# Reshaping an antibody against a Streptomyces DUF4240 protein

Let me begin with an aspartate. It sat in a helix of our target, a DUF4240 domain-containing protein from Streptomyces, with a second aspartate next door and an antibody Fv facing both. Plausible as they may sound, the structures and binding effects I describe were all computed, never measured.

The target, possibly one domain of the full protein: MIDTFWKMVDAQLNELKKAKTADDVIKILGETREGEAFFAGGSGDDVMGALFGAGWSLEWAEADYYWLMKAPDGSQITYIEGDVYRGDKR

The starting heavy and light chains: VH: QVQLQESGPGLVKPSETLSLTCSISGVSISDHKWSWIRQSPGKGLEWIGYIIAEQFTLYNPSLKSRLTISVDTSKNQFSLKITSVTAADTAVYYCASSFLIRSFFLDYWGQGTPVTVSS VL: EIVLTQSPATLSVSPGGRASLSCRASQSISNYLSWYQQKPGQAPRLVIYGASNRATDISPRFSGSRSGTDFNLTISRMQSGDFAVYFCQQGLRSPYTFGQGTKLEIK

The two are predicted to dock like this:
């Protein structure tokens, strides 16, 4: 069992349910470059679900792995196959 | 505590529209992923599609052109429509739910409602 | 589409015995594999999620494991209520797909 990795993924998803800004998301996932992070859990719809739980709204989606969401404060996150970007990066 | 119940006609004529409703209690519709699943002797269990938080709907590509999944939040219900049905749509239809963040697995299921497509 | 292939199609086990059911994914699905039990006339019931975690109220006689793209469900000390059809399901990426089932029957 890869217990430590999946515990980390679960912890990140639970913290994302509390994220109120795009910067919160980048911090929770771990900034890899300015305004960029990566979700290693593999399921983009889990990230989407967590952000819905935090009060975010869907701006557009092409797939469960490619979408843009807007935070309660109006900031945005673009999700592309695990890569996470602050702002609209279509 | 979460309870799901399918309802709708058990017999549908070929070329008409299959229409089912799932009634939800014990949780708000915005707090889960809500799926339709069907089961037939020929194809086994087949995921039809889901809706998340009233905002994101995704359909199985094999059925996509004929499907509509929608929500009525005032009734805490979601529904399935399949247009232009054939005998291949004969199945037991289940509604099911997944938590928003715990991988896609189906924690709660309705009892299932059989639908036969026949003249 | 991710194909899940279950084997065997039918498994006969004596009460008190041990069953081992296999599910193989056509590509990597990480730990996104669940197992369901279905008895005649009933909806499927979640038994294992995340490859190896027991669902609520599931006996420790049930265990799941993963090796790469090969997944196993093991049931020890088989009881009358364990004879059913078992399905695996991948939850990584749509379309979410099920295996064709393994019927576990009394020997």
């Amino acid at each position: 069992m890869i217990d430590t990795f999946w515990k980390m993924v679960d912890a990140q998803l639970n913290e994302l349910k509390k994220a109120k800004t795009a910067d919160d998301v980048i911090k929770i996932l771990g900034e890899t470059r300015e305004g960029e992070a990566f979700f290693a859990g593999g399921s983009g719809d889990d990230v989407m679900g967590a952000l819905f739980g935090a009060g975010w709204s869907l701006e557009w989606a092409e797939a469960d792995y490619y979408w843009l969401m807007k935070a309660p404060d109006g900031s945005q996150i673009t999700y592309i196959e695990g890569d996470v970007y602050r702002g609209d990066k279509r | 505590q979460v309870q799901l119940q399918e309802s709708g006609p058990g017999l549908v004529k070929p070329s008409e529209t299959l229409s089912l409703t799932c009634s939800i209690s014990g949780v708000s519709i915005s707090d889960h992923k809500w799926s339709w699943i069907r089961q037939s002797p020929g194809k086994g269990l087949e995921w039809i599609g889901y809706i998340i938080a009233e905002q994101f709907t995704l359909y199985n590509p094999s059925l996509k052109s004929r499907l509509t999944i929608s929500v009525d939040t005032s009734k805490n219900q979601f529904s399935l429509k399949i247009t232009s049905v054939t005998a291949a749509d004969t199945a037991v239809y289940y509604c099911a739910s997944s938590f928003l963040i715990r991988s896609f697995f189906l924690d709660y299921w309705g009892q299932g409602t059989p639908v036969t497509v026949s003249s | 589409e991710i194909v899940l292939t279950q084997s065997p199609a039918t498994l006969s086990v004596s009460p008190g015995g041990r069953a081992s059911l296999s599910c193989r994914a056509s590509q990597s699905i990480s730990n996104y594999l669940s197992w369901y039990q279905q008895k005649p006339g009933q909806a499927p019931r979640l038994v294992i999620y995340g490859a190896s975690n027991r669902a609520t109220d599931i006996s420790p006689r049930f265990s799941g494991s993963r090796s790469g793209t090969d997944f196993n469900l093991t049931i020890s000390r088989m009881q009358s209520g364990d004879f059913a059809v078992y399905f695996c399901q991948q939850g990584l990426r749509s379309p979410y797909t099920f295996g064709q089932g393994t019927k576990l029957e009394i020997k």

Numbering ran sequentially along each chain, without an antibody numbering scheme. Our aspartate was target Asp45, and heavy-chain Lys33, heavy-chain Tyr50 and light-chain Tyr96 all reached it. On one flank, heavy-chain loop CDR-H2 covered target Met48, Phe52 and Leu58; on the other, the light chain met target Trp6. A script chose the mutations, and each trial was compared with the best design so far, the parent sequence.

## Heavy-chain L100F

We began in CDR-H3, where heavy-chain Leu100 rested on target Gly49, and L100F put a ring there. The predicted consequence for complex formation was a large loss. No reliable pose emerged, so there were no new contacts to explain it.

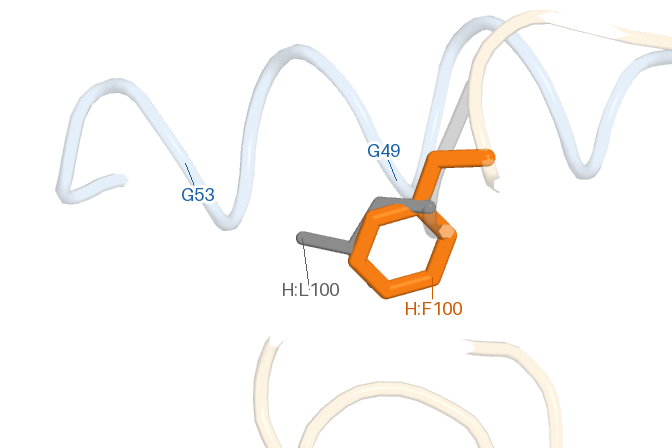
Heavy-chain L100F beside target Gly49 and Gly53, with the old side chain gray, the new one orange and target residues blue. Here and below, any dashes link polar atoms that lie close in one sampled model; the discussion ignores those that don't recur across predictions.

## Heavy-chain Y50S and L100A, light-chain S94R

Heavy-chain Tyr50 hydrogen-bonded to target Asp45, Leu100 covered Gly49, and light-chain Ser94 grazed target Asp64. Together, Y50S, L100A and S94R were predicted to be strongly unfavorable. The pose became uncertain. Shortening both heavy-chain residues may have left gaps, but no single mutation could be blamed.

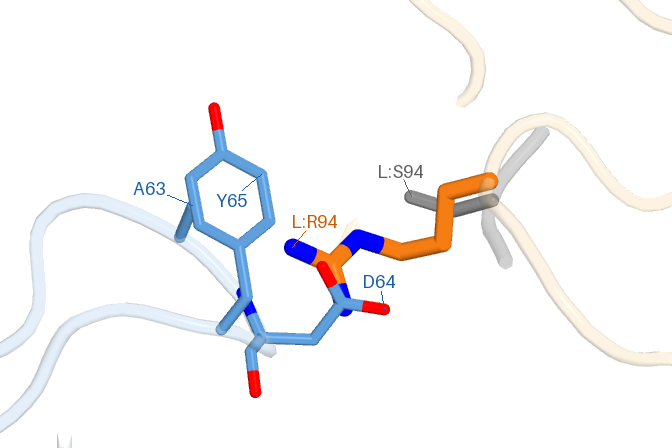
Light-chain S94R near target Ala63, Asp64 and Tyr65, with the variant overlaid on the parent's pose.

## Heavy-chain F56W and I101S, light-chain S30G

Heavy-chain Phe56 nestled among target Met48, Phe52, Leu58, Ala61, Ala63 and Asp64. Heavy-chain Ile101 lay against target Leu13, Asn14, Lys17 and Ala50, and light-chain Ser30 against Trp6. F56W, I101S and S30G greatly weakened predicted binding, leaving no dependable pose. Tryptophan may have been too large for that niche, though it was never tested alone.

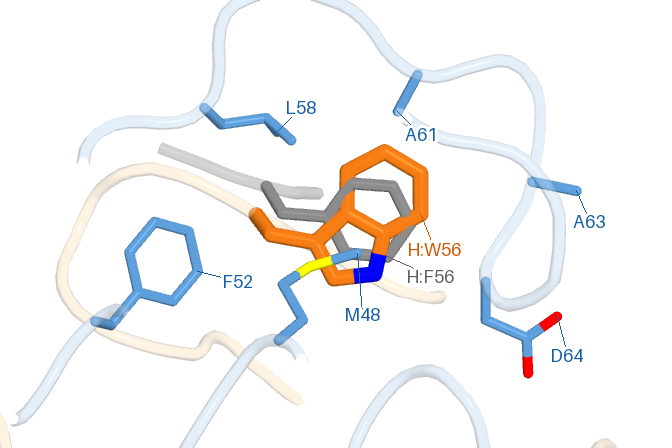
Heavy-chain F56W among target Met48, Phe52, Leu58, Ala61, Ala63 and Asp64.

## Heavy-chain K33Y

Heavy-chain Lys33, in CDR-H1, formed salt bridges with target Asp45 and Asp46. For K33Y, the computed consequence was a heavy loss. The model could not place the antibody with confidence. Tyrosine can donate a hydrogen bond, but the paired carboxylates probably needed a positive charge.

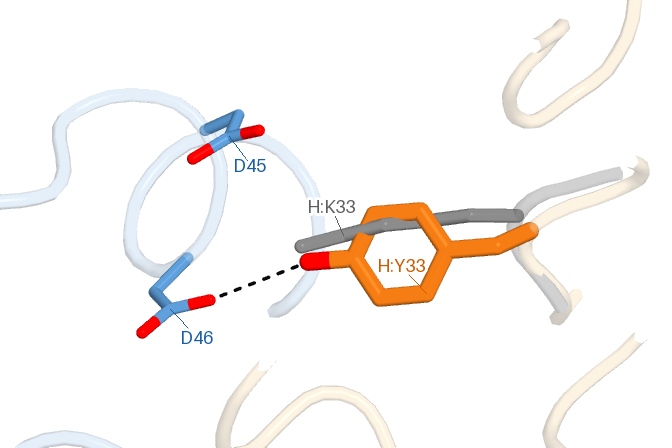
Heavy-chain K33Y beside target Asp45 and Asp46.

## Heavy-chain K33N and I52N, light-chain N31Y

Here K33N replaced that same lysine, I52N replaced a heavy-chain isoleucine lying on target Phe52, and N31Y replaced a light-chain asparagine that brushed Trp6. The combination was modelled as highly unfavorable, with no trustworthy pose. Losing the charge could have been enough, although a polar amide beside Phe52 may have added to the cost.

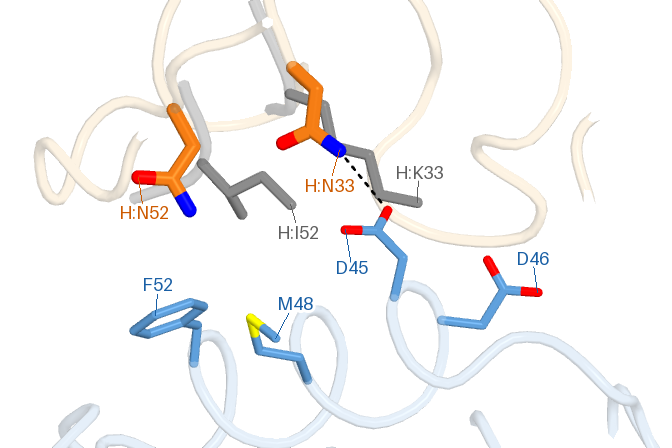
Heavy-chain K33N and I52N near target Asp45, Asp46, Met48 and Phe52.

## Heavy-chain K33S, I52Y and L100F

These heavy-chain positions faced the target's aspartate pair, Phe52 and Gly49, respectively. K33S, I52Y and L100F sharply weakened predicted binding, and the pose was again unresolved. The causes were entangled, but every variant lacking Lys33 had fared badly.

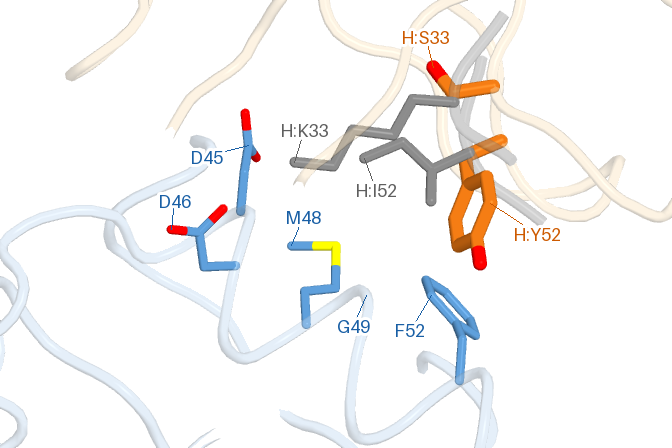
Heavy-chain I52Y and K33S near target Asp45, Asp46, Met48, Gly49 and Phe52.

## Heavy-chain L58K

Heavy-chain Leu58 leaned on target Asp64, and L58K put a positive charge there. The predicted effect on the complex was a large loss, without a credible pose. Perhaps the branched leucine supplied a fit that lysine could not; a nearby acid was no guarantee of a salt bridge.

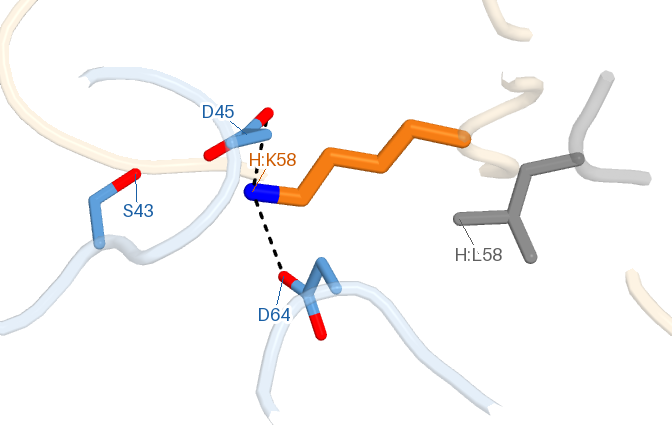
Heavy-chain L58K near target Ser43, Asp45 and Asp64.

## Heavy-chain L58R, light-chain Y32R and S52G

Besides heavy-chain Leu58 on Asp64, this trial involved light-chain Tyr32, which touched target Trp6, Gly41 and Ser43 and hydrogen-bonded to the Gly41 backbone. Light-chain Ser52 had no lasting contact. L58R, Y32R and S52G were computed to be very unfavorable, and the placement was unreliable. Losing either the leucine or the aromatic ring might have been responsible.

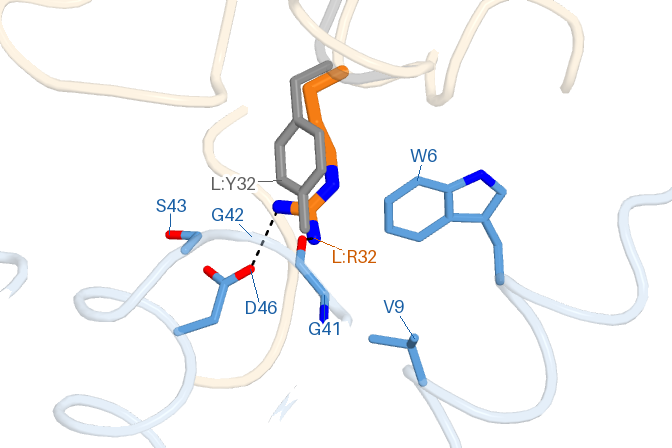
Light-chain Y32R near target Trp6, Val9, Gly41, Gly42, Ser43 and Asp46.

## Heavy-chain L100R

We returned to heavy-chain Leu100, over target Gly49. L100R severely weakened modelled binding and gave no convincing pose. A glycine exposes bare helix surface, which plausibly offered a charged side chain little compensation for shedding water.

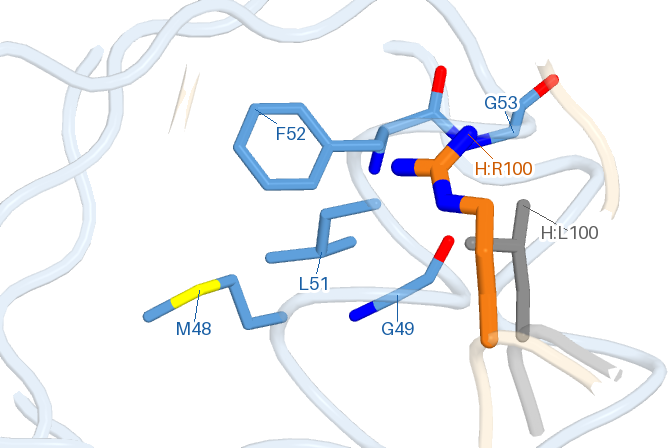
Heavy-chain L100R near target Met48, Gly49, Leu51, Phe52 and Gly53, with the variant overlaid on the parent's pose.

## Light-chain Y96R

Light-chain Tyr96, in CDR-L3, hydrogen-bonded to target Asp45. For Y96R, the predicted consequence for complex formation was a gain, and this became the parent sequence. The arginine formed salt bridges with both Asp45 and Asp64. Its broad, charged tip apparently suited a spot between carboxylates better than a neutral hydroxyl had.

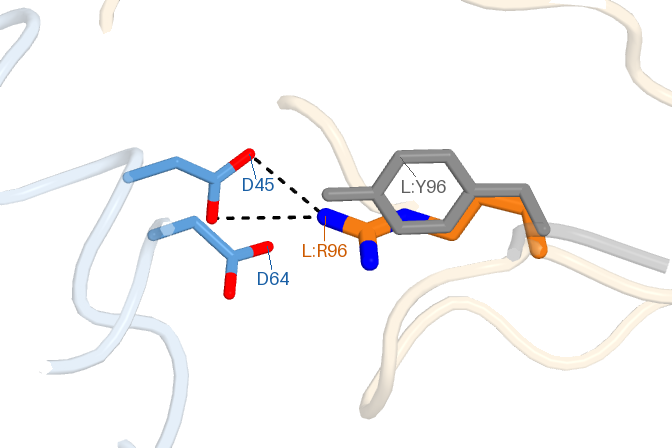
Light-chain Y96R with target Asp45 and Asp64.

## Heavy-chain F99R, L100F and I101G

Heavy-chain Phe99 had no steady partner, Leu100 sat on target Gly49, and Ile101 now touched Leu13, Lys17 and Ala50. F99R, L100F and I101G were predicted to be favorable, and all three joined the parent sequence.

Arg99 only skimmed target Asp46, Phe100 covered Asp45 and Gly49, and the Gly101 backbone hydrogen-bonded to Asp46. Heavy-chain Ser103 traded a hydrogen bond to Asp45 for one to Ser43, while Lys33 lost its bridge to Asp46.

Remember that L100F alone had fared badly in the starting design. Glycine may have let the loop settle and accommodate the ring, but light-chain Arg96 was also present now, and I cannot credit any one mutation.

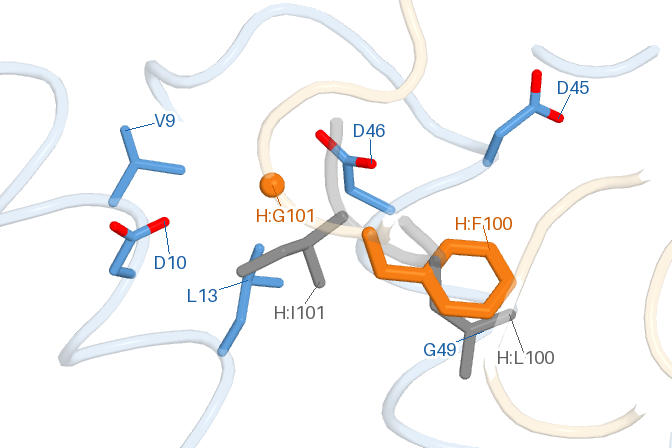
Heavy-chain I101G and L100F near target Val9, Asp10, Leu13, Asp45, Asp46 and Gly49, with the parent overlaid on the variant's pose.

## Heavy-chain R102I

In this parent, heavy-chain Arg102 lay on target Trp6 and formed a salt bridge with Asp10. R102I greatly weakened predicted binding. Isoleucine touched both residues but could not pair with the charge. The Phe100–Asp45 contact and the Gly101–Asp46 and Ser103–Ser43 hydrogen bonds also disappeared, suggesting that the arginine had helped position the loop.

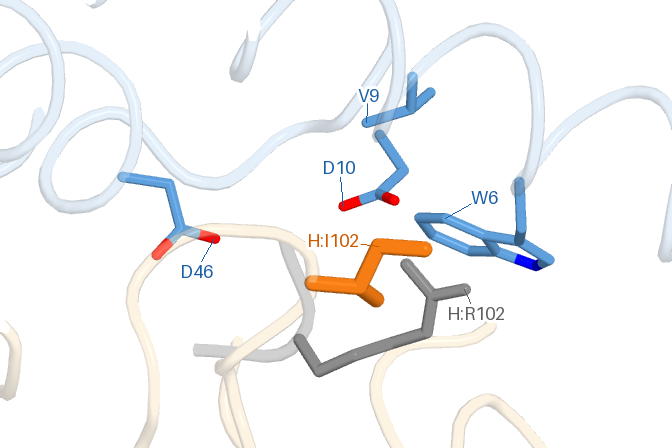
Heavy-chain R102I near target Trp6, Val9, Asp10 and Asp46.

## Heavy-chain R102S

R102S gave that same position, by target Trp6 and Asp10, a small polar side chain. The computed result was a loss, though milder than with isoleucine. Serine merely grazed Asp46, and heavy-chain Ser103 lost hydrogen bonds to Ser43 and Asp46. Lys33 regained its bridge to Asp46, which may have softened the blow. The parent sequence kept its arginine.

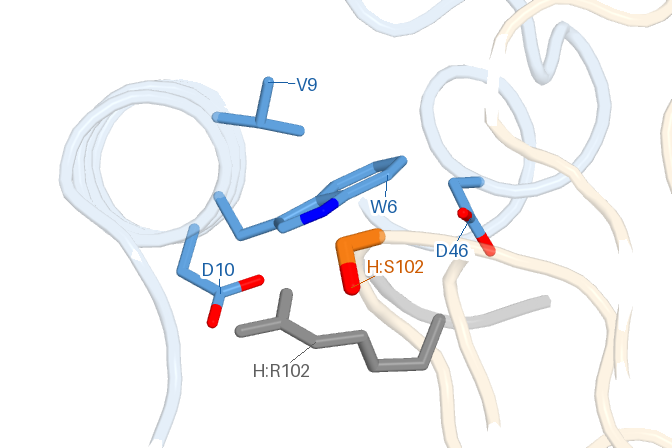
Heavy-chain R102S near target Trp6, Val9, Asp10 and Asp46.

## Heavy-chain A53G

Heavy-chain Ala53 pressed on target Phe52, and A53G removed its methyl group. The modelled effect was favorable, and the mutation was carried forward. Glycine hardly reached Phe52, but heavy-chain Gln55 now packed against target Leu58, while Tyr50 lost a hydrogen bond to Asp64. The extra room or backbone freedom may have let CDR-H2 seat more comfortably.

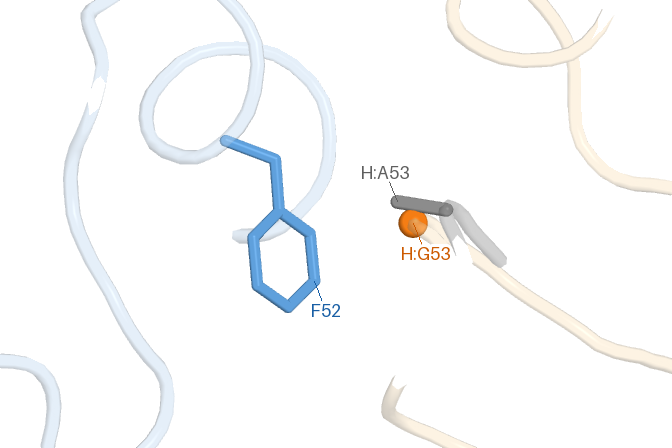
Heavy-chain A53G beside target Phe52.

## Heavy-chain F56Y

Heavy-chain Phe56 now contacted target Met48, Leu58, Ala61, Ala63 and Asp64. F56Y added just a hydroxyl, and it greatly weakened predicted binding. Tyrosine kept Met48, Leu58 and Ala61 but lost Ala63 and Asp64, and heavy-chain Gln55 stopped packing on Leu58. The niche seemed too snug for an enlarged ring, which would also fit the earlier tryptophan variant.

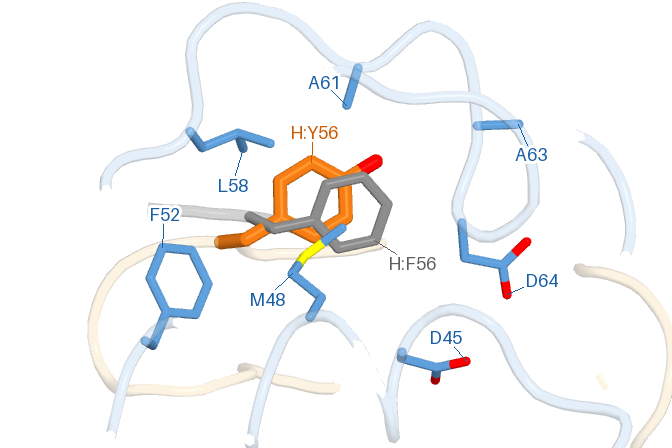
Heavy-chain F56Y among target Asp45, Met48, Phe52, Leu58, Ala61, Ala63 and Asp64.

## Heavy-chain Q55I

Heavy-chain Gln55 lay against target Phe52 and Leu58 and hydrogen-bonded to the Leu58 backbone. For Q55I, the predicted consequence was a large loss. Isoleucine retained only Phe52, and neighboring Phe56 lost Ala63. Although the patch looked greasy, its strand backbone probably needed a polar partner.

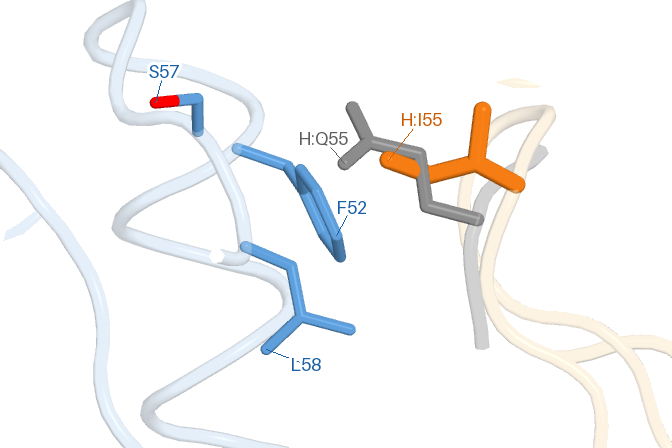
Heavy-chain Q55I near target Phe52, Ser57 and Leu58.

## Heavy-chain E54D, F100L and G101I

Heavy-chain Glu54 had no persistent contact, Phe100 covered target Asp45 and Gly49, and Gly101 bonded to Asp46. E54D came with F100L and G101I, which restored two starting residues. The set was computed to be strongly unfavorable.

The pose shifted. Leu100 touched only Gly49, Ile101 returned to Leu13, Lys17 and Ala50, and heavy-chain Arg102 no longer packed on Trp6. Since Asp54 also stayed clear of the target, the reversions were the likelier cause, though they were not isolated.

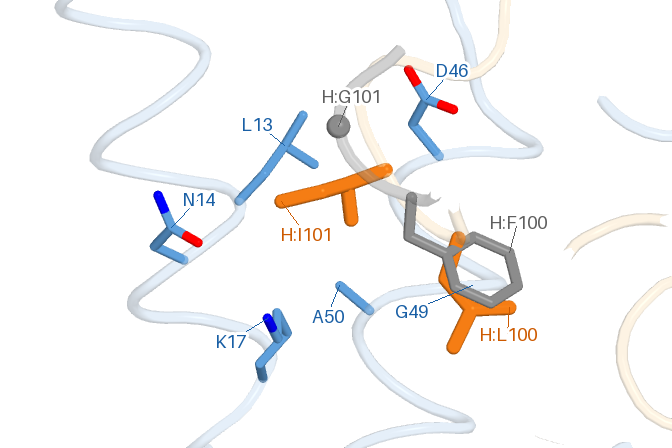
Heavy-chain G101I and F100L near target Leu13, Asn14, Lys17, Asp46, Gly49 and Ala50, with the parent overlaid on the variant's pose.

## What this target wants from a binder

The best design carried heavy-chain A53G, F99R, L100F and I101G with light-chain Y96R. Its interface was confidently modelled, and its predicted binding was far better than at the start.

Its sequences were: VH: QVQLQESGPGLVKPSETLSLTCSISGVSISDHKWSWIRQSPGKGLEWIGYIIGEQFTLYNPSLKSRLTISVDTSKNQFSLKITSVTAADTAVYYCASSRFGRSFFLDYWGQGTPVTVSS VL: EIVLTQSPATLSVSPGGRASLSCRASQSISNYLSWYQQKPGQAPRLVIYGASNRATDISPRFSGSRSGTDFNLTISRMQSGDFAVYFCQQGLRSPRTFGQGTKLEIK

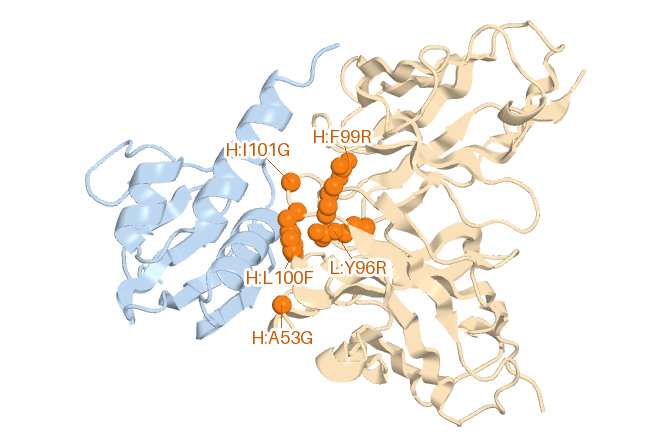
The whole final complex, with the target pale blue, the antibody pale orange and side chains that differ from the start as orange spheres.

So what did the predictions favor? First, positive charges in particular places. In the final model, heavy-chain Lys33 paired with target Asp45, supported by a hydrogen bond from Tyr50. Light-chain Arg96 kept its bridge to Asp64, and heavy-chain Arg102 paired with Asp10 while lying on Trp6.

Second, they favored a close fit around target Met48, Phe52 and Leu58: nonpolar heavy-chain Ile52, a small glycine at 53, a glutamine at 55 to bond with the strand backbone, and an unadorned phenylalanine at 56.

Third, they favored heavy-chain Arg99, Phe100 and Gly101 as a set, with the ring over target Gly49, and with Gly101 and Ser103 hydrogen-bonding to Asp46.

The predictions argued against neutralizing heavy-chain 33 or 102, enlarging 56, making 55 nonpolar, or introducing Phe100 by itself into the starting loop. Positive charges at heavy-chain 58 and 100 also fared badly: even on this acidic surface, added charge was favored only in the right place.